The target is MOCS2A from Neoheterodontei, possibly a single domain of the protein.

Target sequence: MGELVKITVLFFAKSRELVGNKSSELEVKSDVRPTDLLQSIISKHNSLQILSGSLLLSINEDYVDINSEEIVSLKSGDTVAVIPPISGG

Starting nanobody binder, numbered sequentially along the chain: EVQLQASGGGLVQAGGSLRLSCAASRSLDDFESMGWYRQAPGKQRELVASIWDGTYKVYPDSVKGRFAISRDNAENTVYLQMNSLKPEDTAVYYCNTMDSDEEEFWGQGTQVTVSS

Predicted structure:
């Protein structure tokens, strides 16, 4: 059952600068693909679109492969972090 | 400018432990993120662990439960505790930081070799 759950989204570095806030709350489907979750966040915070091809996610401190086909399960109160890329030589 | 000095690498048998250290030339509170990355021969550099805002830690599945990032603000030092090491952990490990202007600083690598 793909109920809506309320998550806290954390923003760091460039993503925080673009959003203008350290966090926001978002309602999303409880069972989502990582890429669909990221798109939901960008839809709420359109300023992130300029980073859309390079953003990474973490769910409850677990790094999430955006390209994974696995469905992630979210609960109300879960924390999702939008991690900007680190360029490394 | 920021200087990062990584140390603690070496040769260890599978199942063993190592602790890497990264000493920074400035207060750790100056940085938005601190982290460890690794690069094995023929592979791209990959995230091993990071701390954001001094508190939010992120680990990929390949090291989750085995590695722990921490910091000591009094010593301006970031650590990577590596437990239950596997041969696939063999790589050069780099520490990095990013400041509020999103300028990135990288330490020299330290070699970790895990023998089977």

All structures and binding effects here are predictions, drawn from computer-built interfaces rather than from measurements.

## Step 1: E104D

The binder's Glu104, in CDR3, rests against the target's Ile86 and Ser87 and hydrogen-bonds to both the side chain and backbone of Ser87. Shortening it with E104D has a roughly neutral influence on predicted binding, so the starting design remains the parent sequence. Asp104 gives up Ile86 but keeps the hydrogen bonds, which suggests that the polar link to Ser87 matters more than the extra reach.

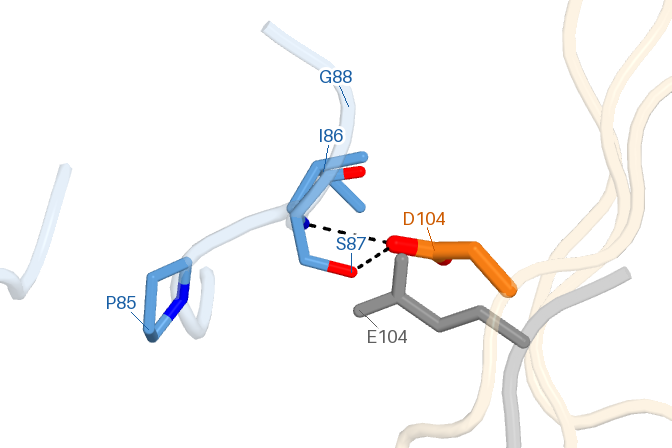
E104D beside target residues Pro85 to Gly88, with the old side chain in gray, the new one in orange and the target's residues in blue. Here and below, any dashes link polar atoms that lie close in one sampled model; the text goes by what most predictions agree on, which may be fewer bonds.

## Step 2: Y56N

In CDR2, Tyr56 lies across the target's Leu10, Phe12, Ser58, Glu61, Thr79 and Ala81, hydrogen-bonding to Ser58 and the Glu61 backbone. The binder is changed by Y56N, and the predicted result is weaker binding. The parent sequence stands. No reliable pose emerges, but a small amide is probably a poor cover for the nonpolar parts of this patch.

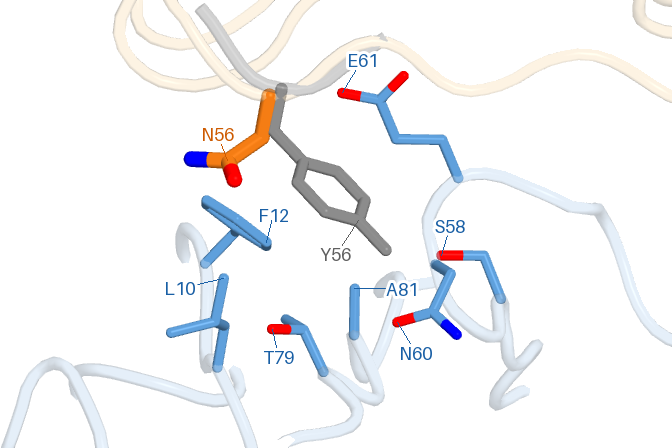
Y56N with target residues including Leu10, Phe12, Ser58 and Glu61.

## Step 3: Y56L

The same Tyr56, spanning the target's Leu10, Phe12 and Ser58, now becomes leucine. With Y56L, binding would probably be improved, and this design becomes the parent sequence.

Leu56 keeps only the contact with Phe12. Elsewhere, the binder's Lys64 gains a hydrogen bond to the target's Asn60 backbone, Met98 reaches Pro84 and Glu102 reaches Ala13, while Trp52 loses Ile86. A smaller hydrophobic side chain may let the whole binder settle more comfortably. Notice that a residue can touch less and still yield a better prediction.

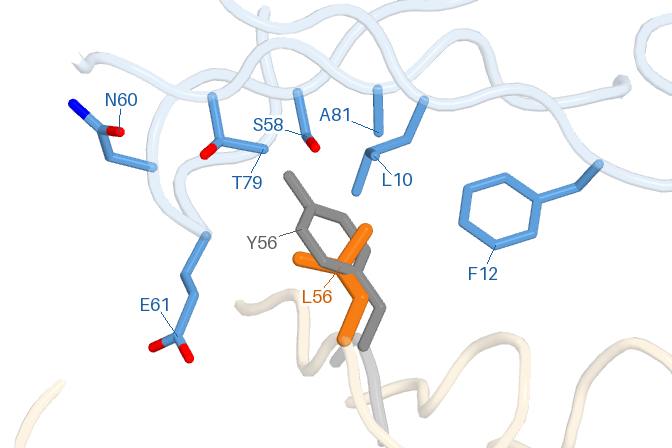
Y56L with target residues including Leu10, Phe12, Ser58 and Ala81.

## Step 4: L56H

Leu56 touches only the target's Phe12. Placing histidine there with L56H is predicted to favor binding, and His56 is carried forward.

The new ring sits against the target's Leu10, Phe12 and Ala81 and hydrogen-bonds to Ser58 and the Asn60 backbone. The binder's Lys64 loses its own bond to Asn60, but Trp52 regains Ile86 and Tyr59 meets Glu61. Histidine seems to suit this mixed surface by offering a flat face for packing and nitrogens for hydrogen bonding, with less bulk than tyrosine.

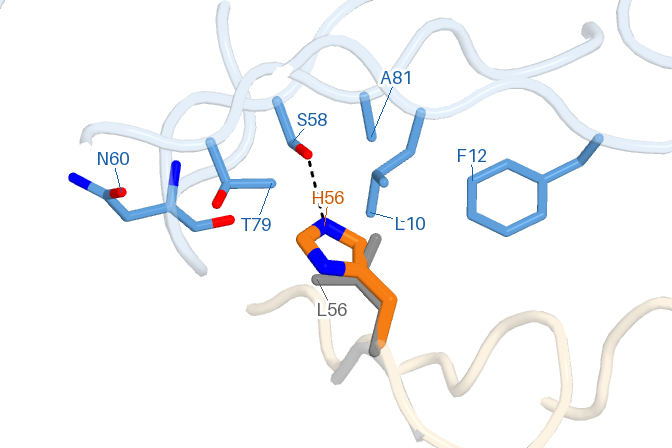
L56H with target residues including Leu10, Phe12, Ser58, Asn60 and Ala81.

## Step 5: E102I

Glu102, in CDR3, lies along the target's Ala13, Lys14 and Pro84 and hydrogen-bonds to the Lys14 backbone. The swap E102I brings a large predicted impairment and is dropped. The model cannot place this binder with confidence. Isoleucine has no polar group to accept a hydrogen bond, which is a plausible cause.

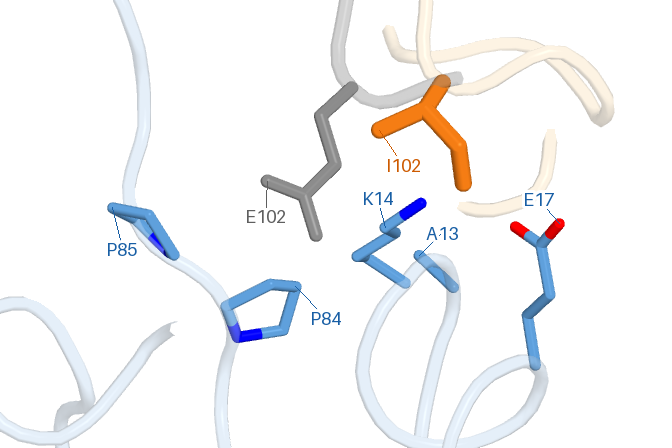
E102I with target residues including Ala13, Lys14 and Pro84.

## Step 6: E32N+D53G

Glu32 in CDR1 and Asp53 in CDR2 both touch the target's Phe12 and form salt bridges with Arg16. Glu32 also contacts Ala13 and hydrogen-bonds to its backbone, while Asp53 also pairs with Lys22. If E32N+D53G were made, binding would probably be severely compromised, so the pair is not kept. There is no dependable pose to inspect. Removing both acids presumably leaves Arg16 without a partner, but this step cannot divide the blame between the swaps.

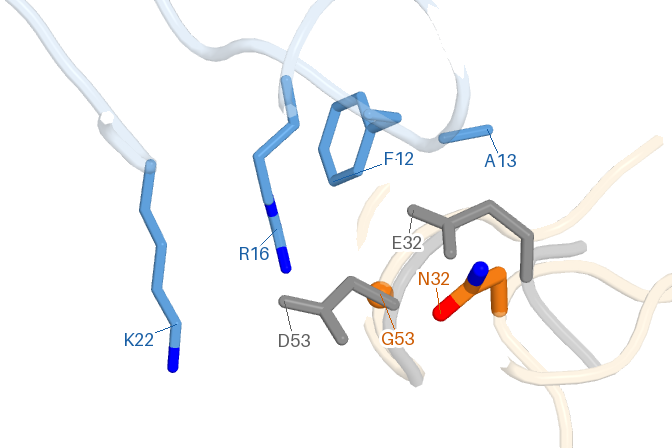
E32N+D53G with the target's Phe12, Ala13, Arg16 and Lys22.

## Step 7: E32W

Here only Glu32 changes, the residue that engages the target's Phe12, Ala13 and Arg16. E32W strongly disfavors binding in the model and is set aside. Trp32 leans on Ala13 and Glu17, without the salt bridge or the backbone hydrogen bond. The binder's Tyr59, Met98 and Glu102 also lose contacts. A large ring apparently cannot replace what the carboxylate supplies.

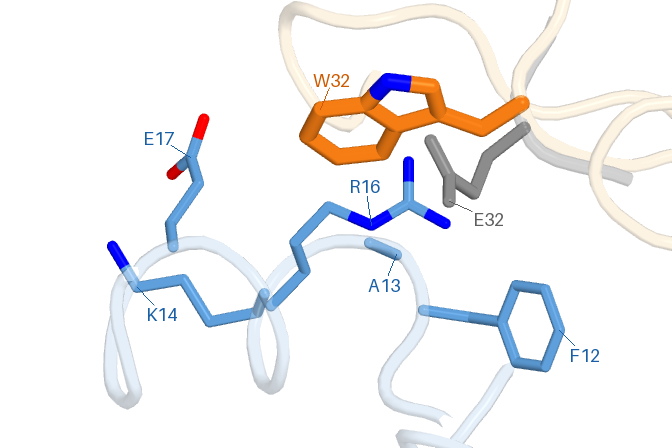
E32W with target residues including Phe12, Ala13, Arg16 and Glu17.

## Step 8: S100L

Ser100, in CDR3, only grazes the target's Ala13 and Lys14. When the binder is changed by S100L, predicted binding falls sharply, and the serine stays. Leu100 finds no lasting partner, and the binder's Tyr59 slips off the target's Glu61. These contacts do not explain so large a loss, though the serine may help shape its loop.

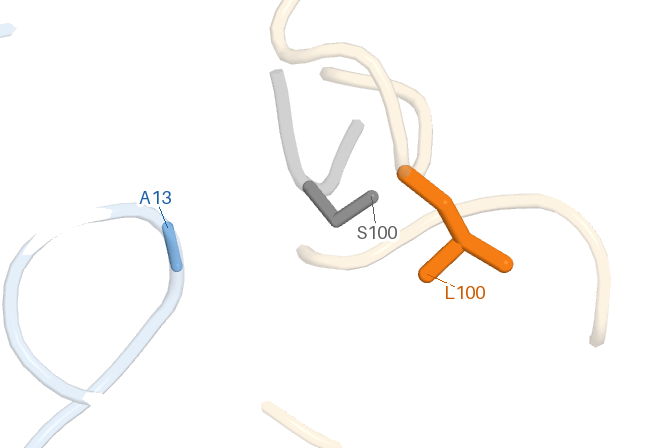
S100L near the target's Ala13.

## Step 9: V58Y

The binder's Val58, in CDR2, nestles against the target's Ser58, Tyr63 and Ile83. V58Y would probably compromise binding badly, so the parent sequence is unchanged. The resulting pose is too uncertain to read. Valine likely fills a snug space that has no room for a tyrosine ring.

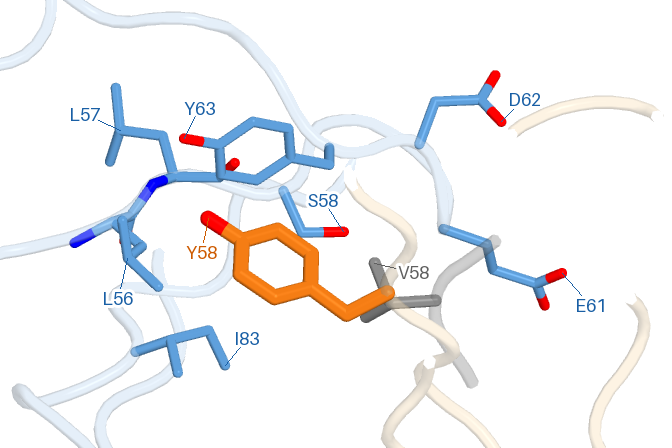
V58Y with target residues including Ser58, Tyr63 and Ile83.

## Step 10: E102V

This step returns to Glu102, which touches the target's Ala13, Lys14 and Pro84 and bonds to the Lys14 backbone. E102V is predicted to disfavor binding heavily and is discarded. As with isoleucine, no trustworthy pose appears. Both replacements are branched and nonpolar, so the position probably needs glutamate's flexible reach, its polar tip, or both.

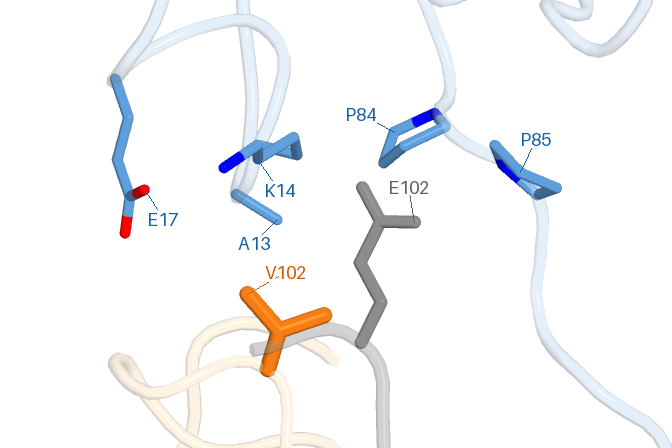
E102V with target residues including Ala13, Lys14 and Pro84.

## Step 11: E32N

Glu32, partner to the target's Arg16 and the Ala13 backbone, is changed by E32N, this time with Asp53 intact. What follows is a large impairment in predicted binding, and Glu32 is retained.

Asn32 merely brushes Ala13. The binder's Arg45 loses its hydrogen bond to the target's Gly88, Tyr59 and Met98 lose contacts, and Glu102 ends up near the like-charged Glu17. A shorter, neutral side chain seems unable to hold this edge in place. E32N is thus enough for a large loss, so step 6 says little about D53G.

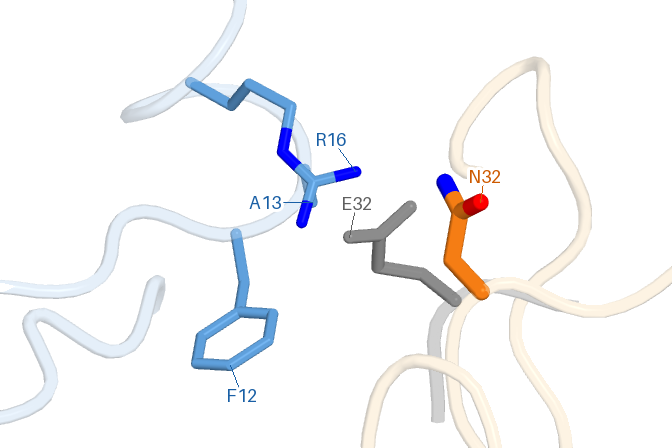
E32N with the target's Phe12, Ala13 and Arg16.

## Step 12: E32V

Valine is next tried in place of Glu32, against the target's Phe12, Ala13 and Arg16. If E32V were made, binding would probably be much weaker, and the swap is not adopted. Val32 makes only glancing contact with Ala13, and the binder's Met98 and Glu102 both leave the target's Pro84. Aromatic, polar and small hydrophobic replacements all forfeit the Arg16 salt bridge and the Ala13 hydrogen bond, pointing to these as the likely reason glutamate is preferred.

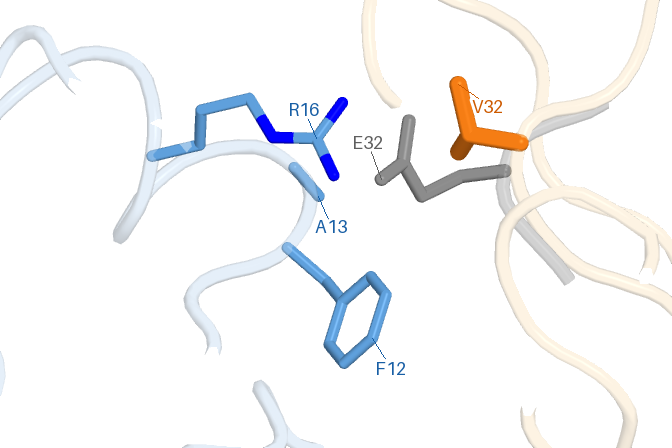
E32V with the target's Phe12, Ala13 and Arg16.

## Step 13: D101N

Asp101, in CDR3, has just a faint contact with the target's Lys14. Removing its charge with D101N strongly disfavors predicted binding, so the aspartate remains. Asn101 has no stable target contact, and the binder's Glu32, Arg45 and Tyr59 lose their links to Phe12, Gly88 and Glu61, respectively. Direct contacts offer little explanation. Longer-range attraction to Lys14 or support for the loop's shape are possibilities.

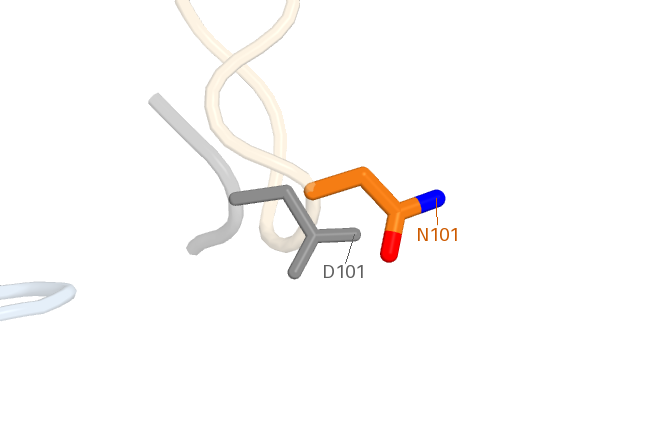
D101N, with no target residue close enough to be drawn.

## Step 14: D53Y+E104Y

Asp53 touches the target's Phe12 and pairs with Arg16 and Lys22, while Glu104 holds Ile86 and Ser87. The binder is changed by D53Y+E104Y, and a steep drop in binding is predicted. Neither swap is kept. With no convincing pose, the cause is uncertain: either ring, or both, might crowd the interface.

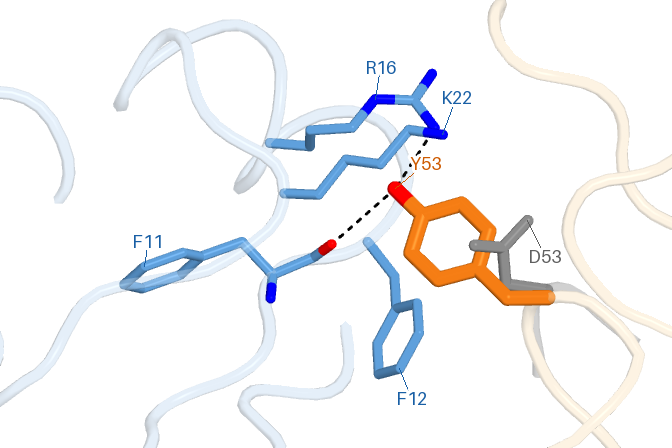
D53Y with the target's Phe11, Phe12, Arg16 and Lys22.

## Step 15: D53G+E104N

The same positions change again: Asp53, beside the target's Phe12, Arg16 and Lys22, and Glu104, beside Ile86 and Ser87. With D53G+E104N, binding would probably be improved, and both swaps enter the parent sequence.

Gly53 forms no salt bridges and only skims Phe12, which the binder's His56 no longer touches. Asn104 still contacts and hydrogen-bonds to Ser87, and the binder's Trp106 gains a hydrogen bond to the Ser87 backbone. Glycine may relax CDR2, or asparagine may let the target's tail sit better, but neither swap is isolated. In this combination, with Glu32 present, both acids appear dispensable.

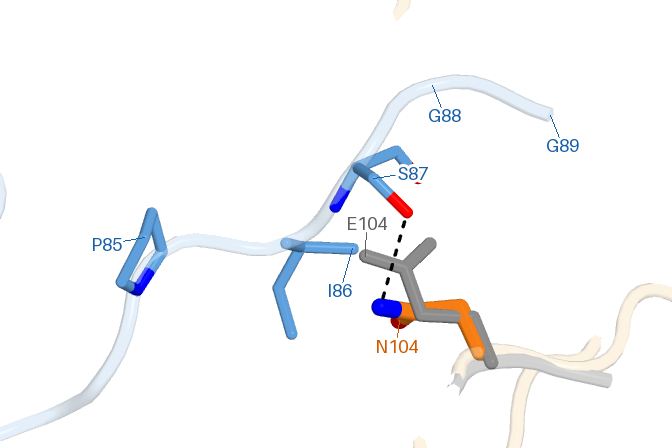
E104N beside target residues Pro85 to Gly89.

## Step 16: W52R

Trp52, in CDR2, covers the target's Phe12, Ile83, Pro84 and Ile86. W52R is expected to disfavor binding greatly, and the tryptophan stays. The model finds no credible arrangement for the complex. Arginine would probably put a charge into a hydrophobic patch while removing the broad ring that covers it.

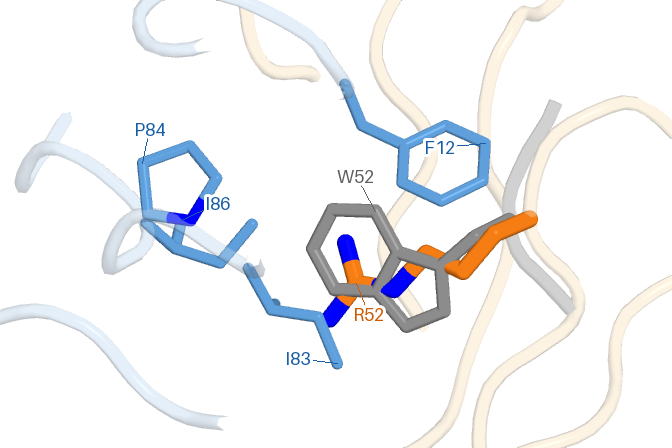
W52R with the target's Phe12, Ile83, Pro84 and Ile86.

## Step 17: N104F

Asn104 touches and hydrogen-bonds to the target's Ser87. The swap N104F leads to a large predicted impairment and is not carried forward. Phe104 loses Ser87 and sits only loosely by Pro85 and Ile86. The binder's Lys57 gains contact with the target's Glu61, but Glu32 leaves Phe12, Leu47 leaves Tyr63, and His56 loses its bond to Asn60. Glutamate, aspartate and asparagine all hydrogen-bond to Ser87, and phenylalanine's inability to do so is the likely problem.

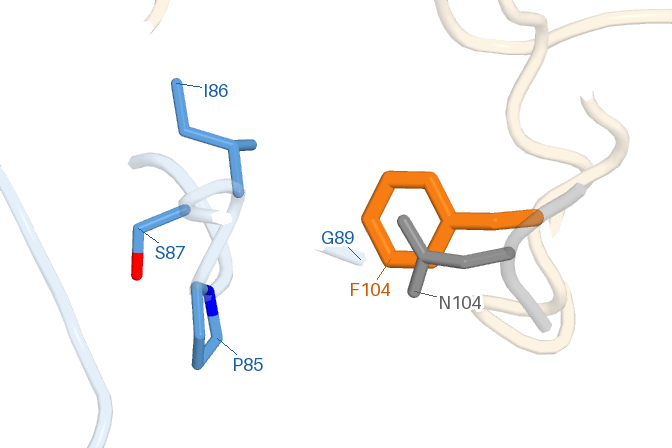
N104F with the target's Pro85, Ile86, Ser87 and Gly89.

## What the predictions favor

The best design comes from step 15. It carries D53G+Y56H+E104N and is predicted to bind far better than the starting nanobody, with a confidently modelled interface.

Final sequence: EVQLQASGGGLVQAGGSLRLSCAASRSLDDFESMGWYRQAPGKQRELVASIWGGTHKVYPDSVKGRFAISRDNAENTVYLQMNSLKPEDTAVYYCNTMDSDEENFWGQGTQVTVSS

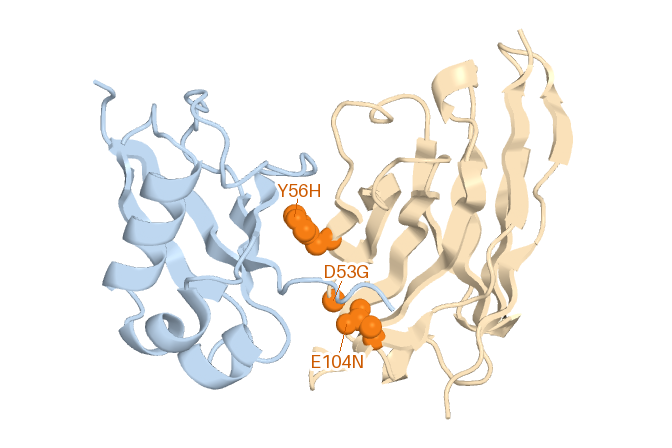
The final complex, with the target in pale blue, the binder in pale orange and the side chains that differ from the start as orange spheres.

The predictions favor a hydrophobic center, with the binder's Trp52 over the target's Phe12, Ile83, Pro84 and Ile86, and a compact Val58 against Tyr63 and Ile83. At binder position 56, histidine does best among the residues tried, combining packing on Leu10 and Ala81 with hydrogen bonds to Ser58 and Asn60.

Around this center, the favored side chains are polar. The binder's Glu32 pairs with the target's Arg16 and the Ala13 backbone, and Glu102 bonds to the Lys14 backbone. Position 104 suits a hydrogen-bonding partner for Ser87, which need not be charged, and Gly53 is supported only alongside Asn104. The binder's Tyr37, Met98 and Trp106 also surround the target's Ile86, Tyr59 pairs backbones with Glu61 and Tyr63, and Lys64 forms a salt bridge with Asp62, although none of these positions is varied.

On the binder, the predictions argue against arginine at 52, asparagine at 56, a bulky ring at 58 or 104, and trading Glu32 or Glu102 for a neutral residue. They also favor leaving Ser100 and Asp101 alone, however little these appear to touch the target.